Fitting an antibody to an acidic helical surface

How can an antibody grip a helical surface where acidic side chains lie among greasy ones? Covering nonpolar groups is generally favorable, but taking a carboxylate out of water is costly unless it finds a new partner. The target here is a Rap1a immunity protein domain-containing protein from Massilia, possibly just one domain of it, and the binder is an antibody Fv. All structures and effects on binding are a model's predictions, not measurements.

Target: MTGEQFVRDMVAMPKNDLASLRRERAMGYMDGLLDGTVGVRWCPNGQPVAHELSYEAAEQMKRLPPHQLTGSAAELALSMVSKIYPCPTPGSKP

Starting design: VH: EVQLQQSGPELVKPGASVKMSCKASGYTFPYDEMHWNKQSHGKSLEWIGYIGFNGRYIGYNHKFKGKATLTVDKSSSTAYMDVRTLTSEDSAVYYCGRGFSGMMQYWGQGTTLTVSS VL: DVLMTQTPLSLPVSLGDQASISCRSSQTVESLFGLQRLEWYLQKPGQSPKLLIYKASDRLSGVPDRFSGSGSGTDFTLKISRVEAEDLGVYYCFQTRQLPFTFGGGTKLEIK

The predicted pose of the binder on its target:
């Protein structure tokens, strides 16, 4: 999923079935990404993680220059989330 | 178009319970939430809690824990609020609102609850 | 709990006036990603509340551009550039930064 597609699907308030389905898929994409990389790419360290994290990440991506959104939403999201929830230095790997 | 239809007004005696409903027509998205709000006559709005239609996200205002219970029926796109051990202080208009962590774009018409001896 | 304090409680205006409503929170409503988790609602007499502004400054589709929201952190303002009769009612700010979500006490916009 590109950054542009993720932002479009997450930021706009859905008005119909298709828009709502696209948002559900984008949320599932982010949920799977975060679950598969926790402890490696990002570390909450016992801190609570808000369920609206994917929406907040998409809103931050929207602030980026449009040419940066042609790439992977996954790498953009992990870059943002890892800054907020950094892993300890020893033993961190992709 | 999304519309929220709430159940009709309730007149009940102190000590009873009431279960009110909020049915979403049009489209219902499982990750969206139904929020519930209380407004006593002539007073501000008070947030009661939210529940996601997928059942995974639920949050309560601590002031309403044990007083209100939120549930959903995904198959009928209906959210429910059960208010127990009613007193006159529970007399209010109760609104449902559909959104995601707030951003309640769609609101029901309100259910008036009157608790009278 | 985050206390939301609105001023004024009542704001009498003439049609065509500019109106300004303040909302202050007892704690920041800025999220970890820098979003202002602050919303504005209007409740017209006898009606359900309606969302006007979210993220402090974003107008919901269909909300006239005479409404503008601003502010960050703990201090927020809703401005109406030219008040019309349909704008009358009670305005509420609402924070979603942390549970429980909380409304302000309301500001009644009414005719002088």
């Amino acid at each position: 999923m590109t950054g542009e597609q993720f932002v479009r699907d997450m930021v706009a308030m859905p008005k119909n079935d298709l828009a709502s389905l696209r948002r559900e898929r984008a949320m599932g994409y982010m949920d799977g990404l975060l679950d598969g990389t926790v402890g490696v790419r990002w570390c909450p360290n016992g801190q609570p993680v808000a369920h609206e994290l994917s929406y907040e990440a998409a809103e931050q991506m929207k602030r980026l220059p449009p040419h940066q959104l042609t790439g992977s939403a996954a790498e953009l999201a992990l870059s943002m989330v890892s800054k907020i929830y950094p892993c300890p230095t020893p033993g961190s790997k992709p | 178009e999304v519309q929220l239809q709430q159940s009709g007004p309730e007149l009940v005696k102190p000590g009873a319970s009431v279960k009110m409903s909020c049915k979403a027509s049009g489209y219902t998205f499982p990750y969206d939430e139904m929020h519930w709000n209380k407004q006593s006559h002539g007073k501000s709005l008070e947030w009661i809690g939210y529940i996601g239609f997928n059942g995974r996200y639920i949050g309560y205002n601590h002031k309403f824990k044990g007083k209100a219970t939120l549930t959903v029926d995904k198959s009928s796109s209906t959210a429910y609020m059960d208010v127990r051990t009613l007193t006159s202080e529970d007399s209010a208009v109760y609104y449902c609102g559909r959104g995601f962590s707030g951003m309640m774009q769609y609101w029901g018409q309100g259910t008036t609850l009157t608790v009278s001896s | 709990d985050v206390l939301m304090t609105q001023t004024p409680l009542s704001l009498p205006v003439s049609l065509g006036d500019q109106a300004s409503i303040s909302c202050r929170s007892s704690q920041t409503v800025e999220s970890l990603f820098g979003l202002q988790r602050l919303e504005w609602y209007l409740q017209k007499p006898g009606q359900s509340p309606k969302l006007l502004i979210y993220k402090a400054s974003d107008r919901l589709s269909g909300v006239p551009d005479r409404f503008s929201g601003s502010g960050s952190g703990t201090d927020f303002t809703l401005k109406i550039s030219r008040v019309e009769a349909e704008d009358l009612g009670v305005y509420y700010c609402f924070q979603t930064r942390q549970l429980p979500f909380t409304f302000g006490g309301g500001t009644k916009l009414e005719i002088k």

HC and LC mark the binder's heavy and light chains, and residues without either label belong to the target. Numbering runs sequentially along each chain rather than following an antibody scheme. Each variant is built on the current lead, initially the starting design, and compared with it.

Q: Is this binder improved by HC F29→T / LC L35→V?

A: It appears not; predicted binding worsens. In CDR-H1, HC F29 lies against S20, R23 and E24, whereas threonine reaches only E24. LC V35 keeps the leucine's contacts with E56 and E59, so losing the ring is the likelier cost. The starting design remains the lead.

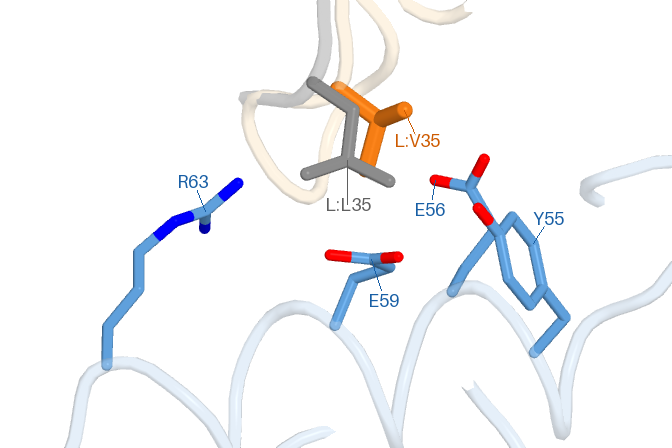
LC L35→V beside E56 and E59, with the old side chain gray, the new one orange and target residues blue. Throughout, dashed lines are the polar contacts of just the one model drawn; a bond that most other predictions lack is treated as absent in the text.

Q: Should LC F33→L / LC F101→Y be considered a downgrade?

A: No, it is a predicted upgrade and becomes the current lead. In CDR-L1, leucine keeps the phenylalanine's hold on the nonpolar patch of L53, M80 and I84 and adds A57. In CDR-L3, tyrosine grazes H51 and E52, where phenylalanine had no lasting contact. Either a better fit or the new hydroxyl could be responsible.

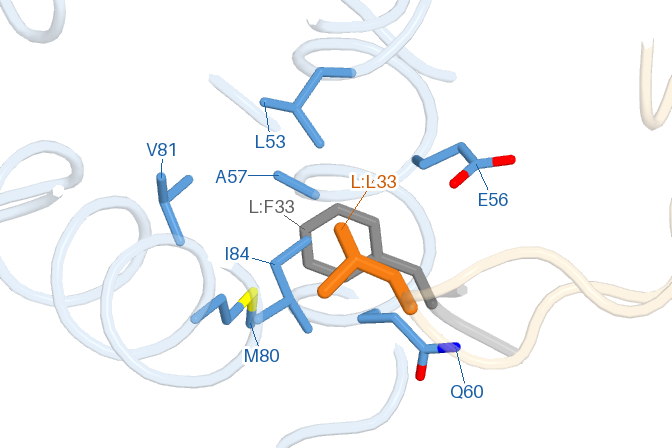
LC F33→L among L53, A57, M80 and I84.

Q: How would binding shift with HC G52→Q / HC G102→S?

A: It would probably strengthen, and both edits are carried forward. HC S102 in CDR-H3 hydrogen-bonds to E52, which glycine did not engage, while HC S101 gives up its own bond to that acid. HC Q52 makes no steady contact. The serine may be a better-placed donor, though the glutamine could help indirectly.

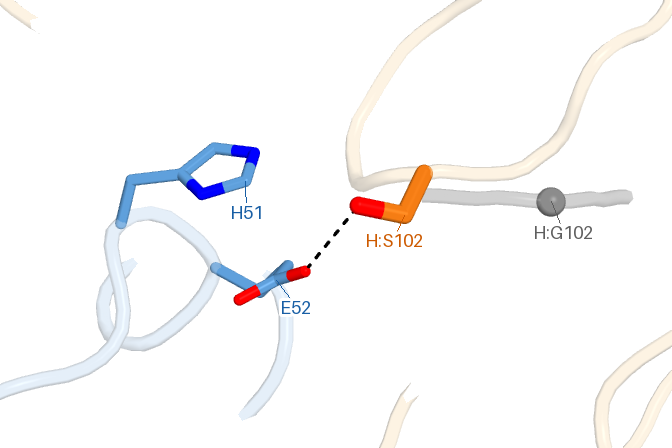
HC G102→S near H51 and E52.

Q: Tighter or looser binding after HC P30→R / HC Y31→R?

A: Looser, the model predicts, so the lead stands. HC Y31 lies across E24, M27, G28 and D31 and hydrogen-bonds to D31. Arginine forms a salt bridge with D31 but leaves G28, while HC R30, like the proline, only brushes E24. A charge pair apparently cannot replace a flat ring resting on the helix.

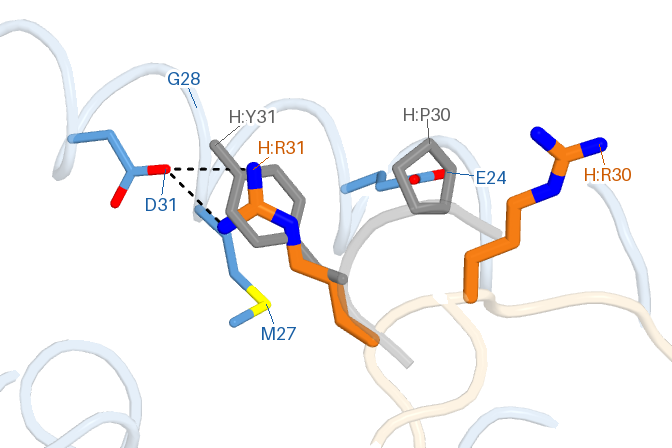
HC P30→R / HC Y31→R near E24, M27, G28 and D31.

Q: What is the binding outcome of HC F29→H / HC M103→V?

A: A predicted reduction, and neither edit is kept. The smaller, more polar histidine retains S20 and E24 but loses D17 and L21. In CDR-H3, valine lacks methionine's reach, leaving Y55 and only skimming M13. Both plausibly sacrifice nonpolar contact.

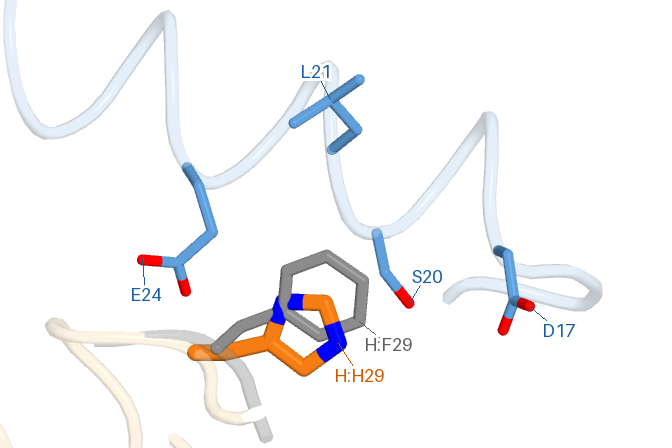
HC F29→H beside D17, S20, L21 and E24.

Q: Does HC S101→A / LC L35→V / LC L60→I improve the binder?

A: It appears so, and all three enter the lead. HC A101 still sits against E52 and Y55, LC V35 keeps E56 and Q60 but releases E59, and LC I60 in CDR-L2 stays on M13. HC F100 gains M10. Shedding a hydroxyl that no longer bonds to E52 may help, but the contacts single out no cause.

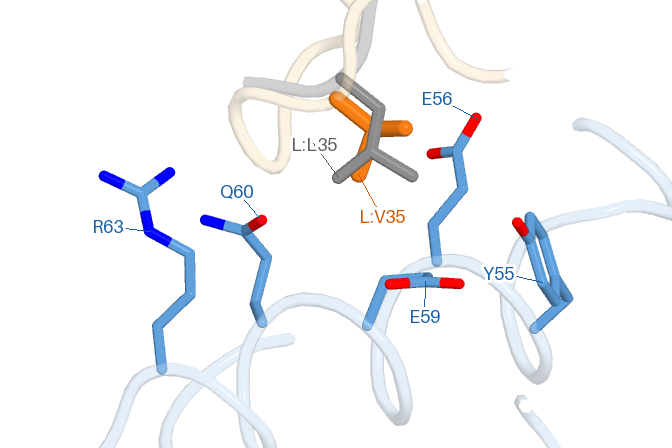
LC L35→V near E56, E59 and Q60.

Q: Is HC E33→T / HC Y57→F a step down from the current lead?

A: Yes, a predicted downgrade, so it is dropped. Both positions still touch H51, but threonine loses the hydrogen bond that HC E33 makes from CDR-H1. That bond is the likeliest loss, although removing the CDR-H2 tyrosine's hydroxyl may also matter.

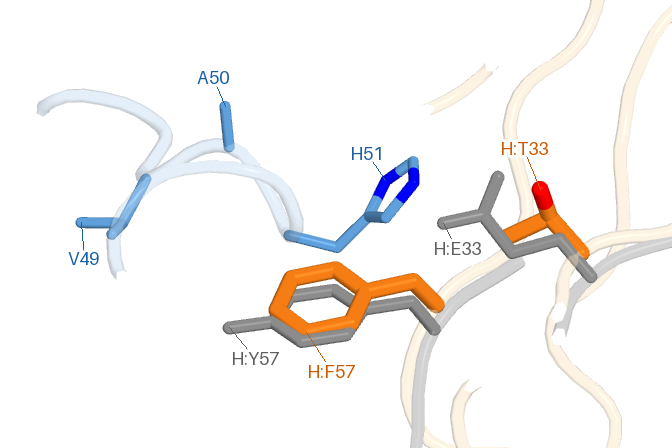
HC E33→T / HC Y57→F beside V49, A50 and H51.

Q: How would binding respond to HC Q105→R / LC L33→F / LC I60→L?

A: It would probably not shift, and the lead is unchanged. HC R105 settles against M13, which glutamine only grazed, and bonds to the P14 backbone. LC F33 adds V81, and its backbone bond moves from Q60 to R63. LC L60 keeps M13. The extra contacts bring no evident net gain.

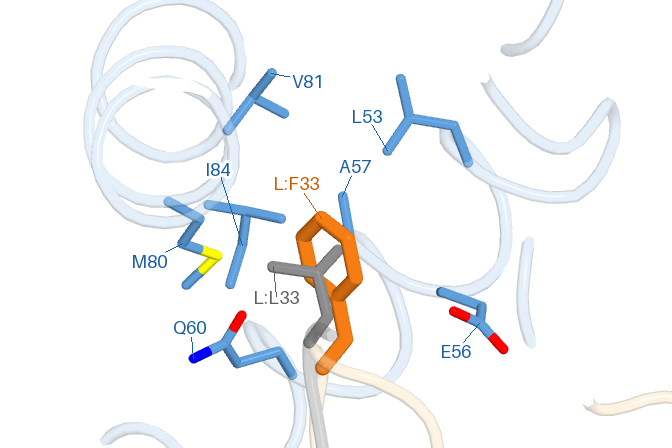
LC L33→F among L53, A57, M80, V81 and I84.

Q: Is binding tighter or looser with HC P30→S / HC Y31→R?

A: Looser in the prediction, so neither edit stays. HC S30 scarcely meets E24. HC R31 now pairs with both E24 and D31, yet again loses G28, and HC F29 again slips off D17 and L21. Two similar results with different neighbors point toward the arginine, though both variants also remove the proline.

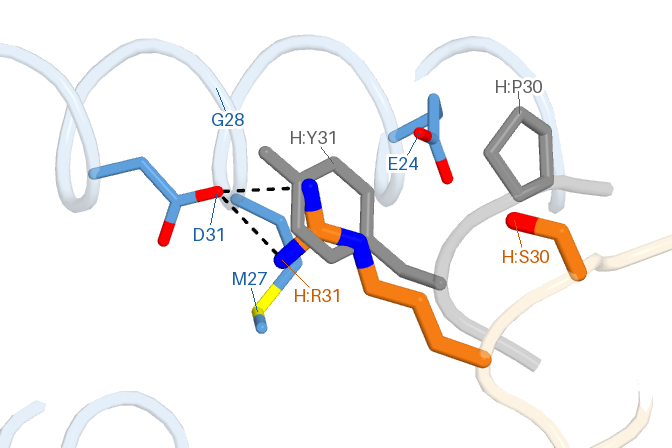
HC P30→S / HC Y31→R near E24, M27, G28 and D31.

Q: What does HC S102→G / LC L33→F do to binding?

A: The model gives a reduction, and the lead holds. Glycine gives up the serine's hydrogen bonds to H51 and E52, and HC R56 loses its salt bridge to D35. LC F33 makes the same contacts as in the neutral variant, so suspicion falls mainly on the missing serine.

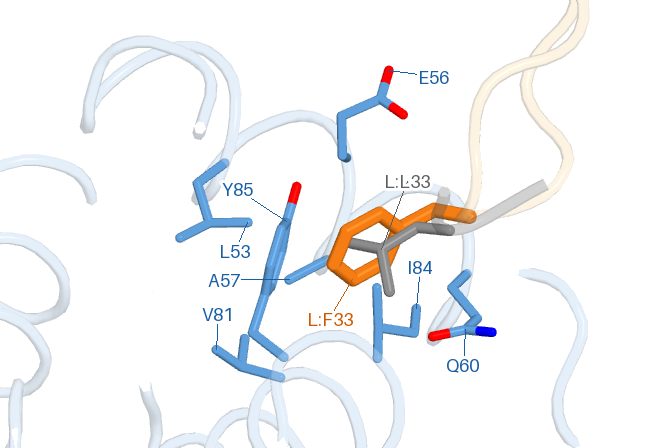
LC L33→F near L53, A57, V81 and I84.

Q: Is the binder improved by HC Y31→F / LC R37→T?

A: It appears not; predicted binding falls sharply, and the variant is set aside. Phenylalanine preserves the ring's packing but cannot hydrogen-bond to D31. In CDR-L1, short, neutral threonine loses the salt bridge from LC R37 to E56 and its contact with E52. LC Y101 also loses its bond to E52, so several acids are probably left short of partners.

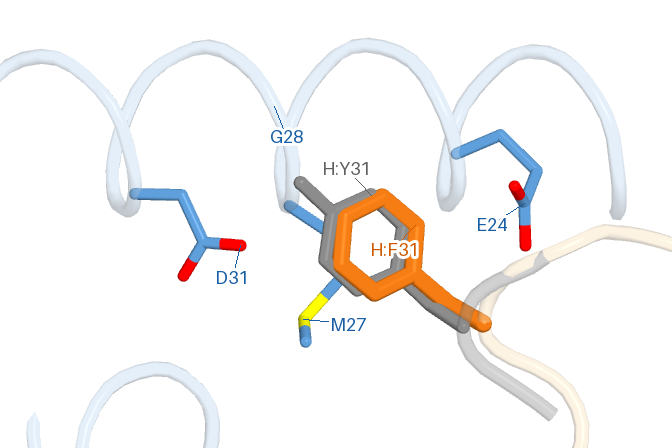
HC Y31→F against E24, M27, G28 and D31.

Q: Should LC L33→I / LC T96→D count as a downgrade?

A: Yes, a large one by prediction, and it is not adopted. Isoleucine branches nearer the backbone than leucine and loses L53, M80 and I84. In CDR-L3, LC D96 barely meets E52, as with threonine, but brings negative charge near it. Poor shape and repulsion could both contribute.

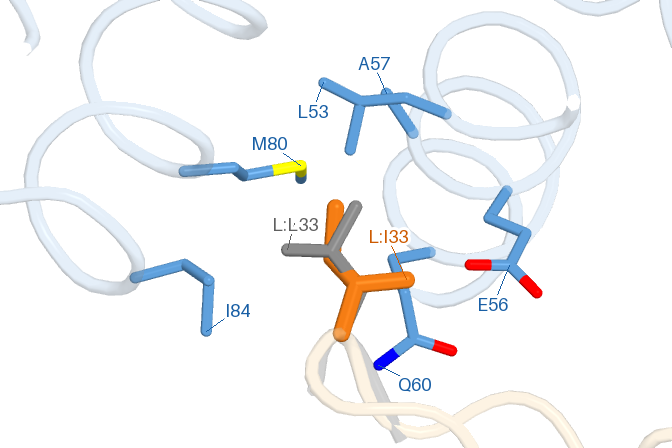
LC L33→I near L53, E56, A57, Q60, M80 and I84.

Q: How would binding shift if the binder took on LC R37→N / LC Y101→W?

A: It would likely weaken greatly, leaving the lead in place. Asparagine hydrogen-bonds to E56 but cannot offset its charge. Tryptophan leans on H51 in place of the tyrosine's bond to E52, and HC Y50 loses its bond to H51. Neutral bonding and added bulk seem poor substitutes here.

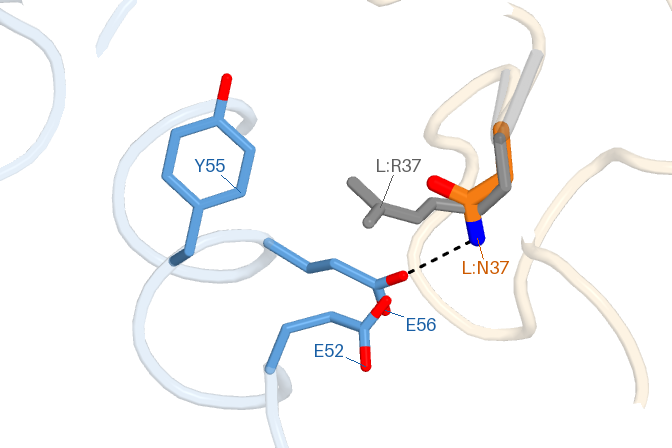
LC R37→N beside E52, Y55 and E56.

Q: Tighter or looser after LC L32→W / LC Y54→L?

A: Much looser, as modelled, so both are discarded. LC W32 keeps I84 but loses Y85, and its neighbor LC L33 comes away from L53 and M80, suggesting that the large ring displaces CDR-L1. In the framework, LC L54 only brushes M13, where tyrosine made firm contact.

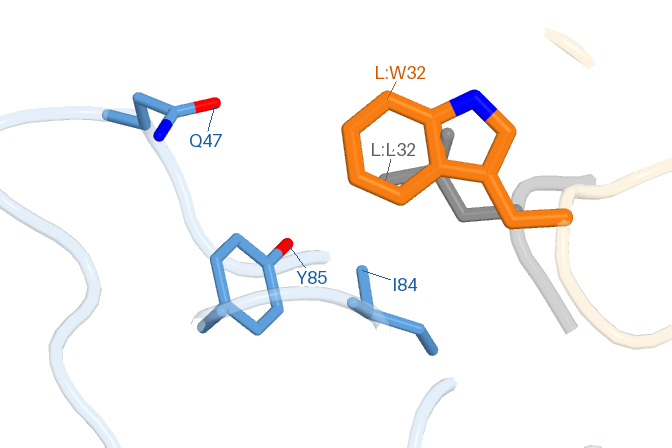
LC L32→W near Q47, I84 and Y85.

Q: What is the outcome for binding of HC P30→L / HC Y31→E?

A: A computed reduction, with no change of lead. HC L30 gains a backbone hydrogen bond to E24. However, HC E31 loses G28 and puts a carboxylate near D31, probably turning a favorable pairing into repulsion.

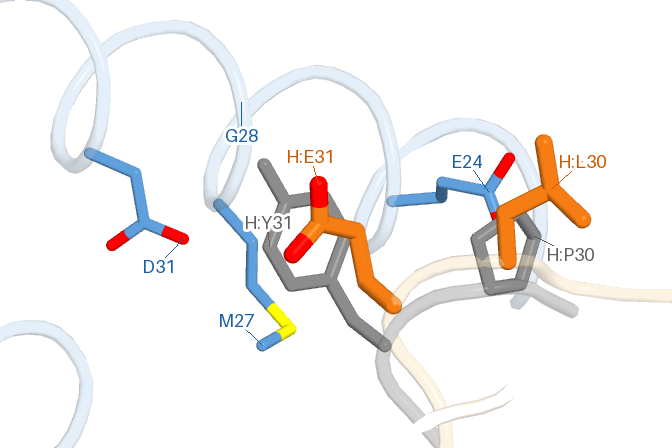
HC P30→L / HC Y31→E near E24, M27, G28 and D31.

Q: Is the design improved by HC S102→G / LC S61→N / LC Y101→S?

A: It appears not; predicted binding is far weaker, and none is retained. HC G102 has no hydroxyl, and LC S101 seems too short to reach the target, so E52 loses both hydrogen bonds. LC position 61 only skims K15 with either side chain, making it the least likely cause.

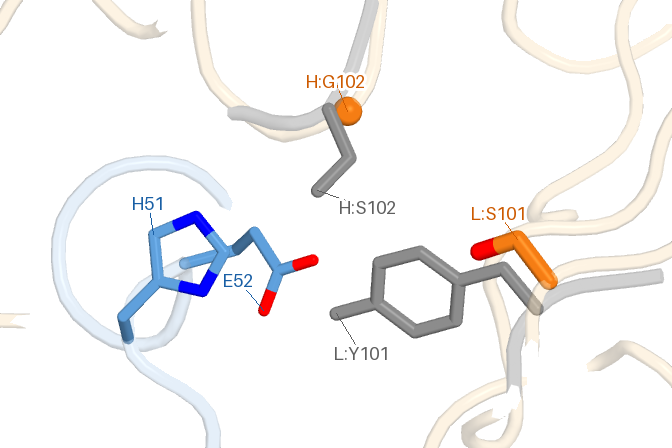
HC S102→G / LC Y101→S near H51 and E52.

Q: Would HC Y31→D / LC R37→Y be a downgrade?

A: Yes, a severe predicted downgrade, and the lead stays. The model cannot place this variant reliably, so its contacts are unknown. Chemically, it puts an acid where tyrosine bonded to D31 and removes the positive partner of E56.

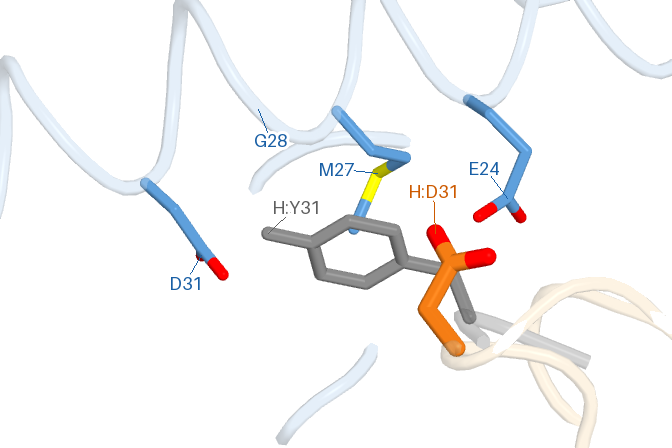
HC Y31→D near E24, M27, G28 and D31, with the variant laid onto the earlier design's pose.

Q: How would binding change with HC Y50→S / LC Y101→T?

A: It would likely weaken, so the edits are left out. HC Y50 in CDR-H2 touches and hydrogen-bonds to H51, while LC Y101 bonds to E52. Neither replacement keeps a lasting contact. Both still carry hydroxyls, but presumably need the ring's length to deliver them.

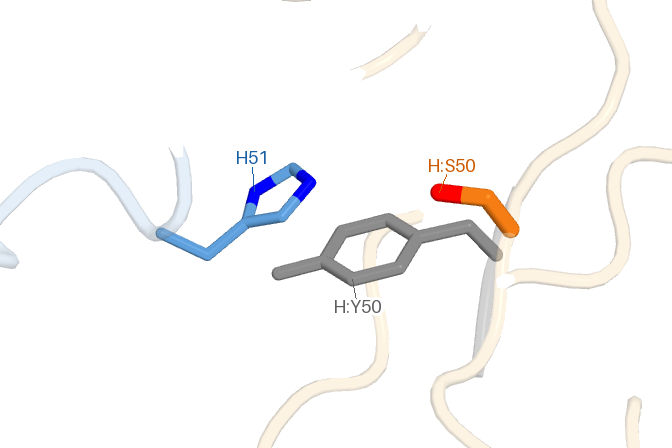
HC Y50→S near H51.

The best design overall carries HC G52→Q / HC S101→A / HC G102→S / LC F33→L / LC L35→V / LC L60→I / LC F101→Y. It has a confidently modelled interface and is predicted to bind far better than the start.

Final design: VH: EVQLQQSGPELVKPGASVKMSCKASGYTFPYDEMHWNKQSHGKSLEWIGYIQFNGRYIGYNHKFKGKATLTVDKSSSTAYMDVRTLTSEDSAVYYCGRGFASMMQYWGQGTTLTVSS VL: DVLMTQTPLSLPVSLGDQASISCRSSQTVESLLGVQRLEWYLQKPGQSPKLLIYKASDRISGVPDRFSGSGSGTDFTLKISRVEAEDLGVYYCFQTRQLPYTFGGGTKLEIK

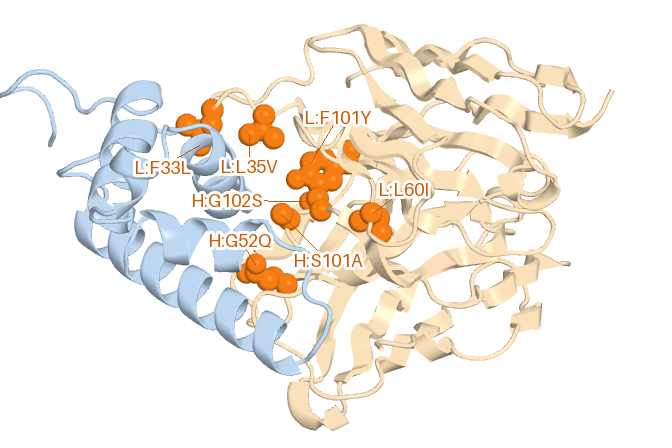
The final complex, with the target pale blue, the binder pale orange and side chains that differ from the start as orange spheres.

No edit was tried alone, so what this target wants is inferred from combinations. The predictions favor well-placed partners for its polar center: positive LC R37 for E56, the hydroxyls of HC S102 and LC Y101 for E52, and hydrogen bonds from HC E33 and HC Y50 to H51. Along the helix bearing E24, they favor aromatic rings at HC F29 and HC Y31, the latter also bonding to D31. Around M80, I84 and Y85, they favor leucines at LC 32 and 33, with phenylalanine apparently tolerable at 33, while HC M103 and LC Y54 cover M13.

They argue against either charge at HC 31, an uncharged LC 37, tryptophan at LC 32, isoleucine at LC 33, and shortening the side chains that reach H51 and E52.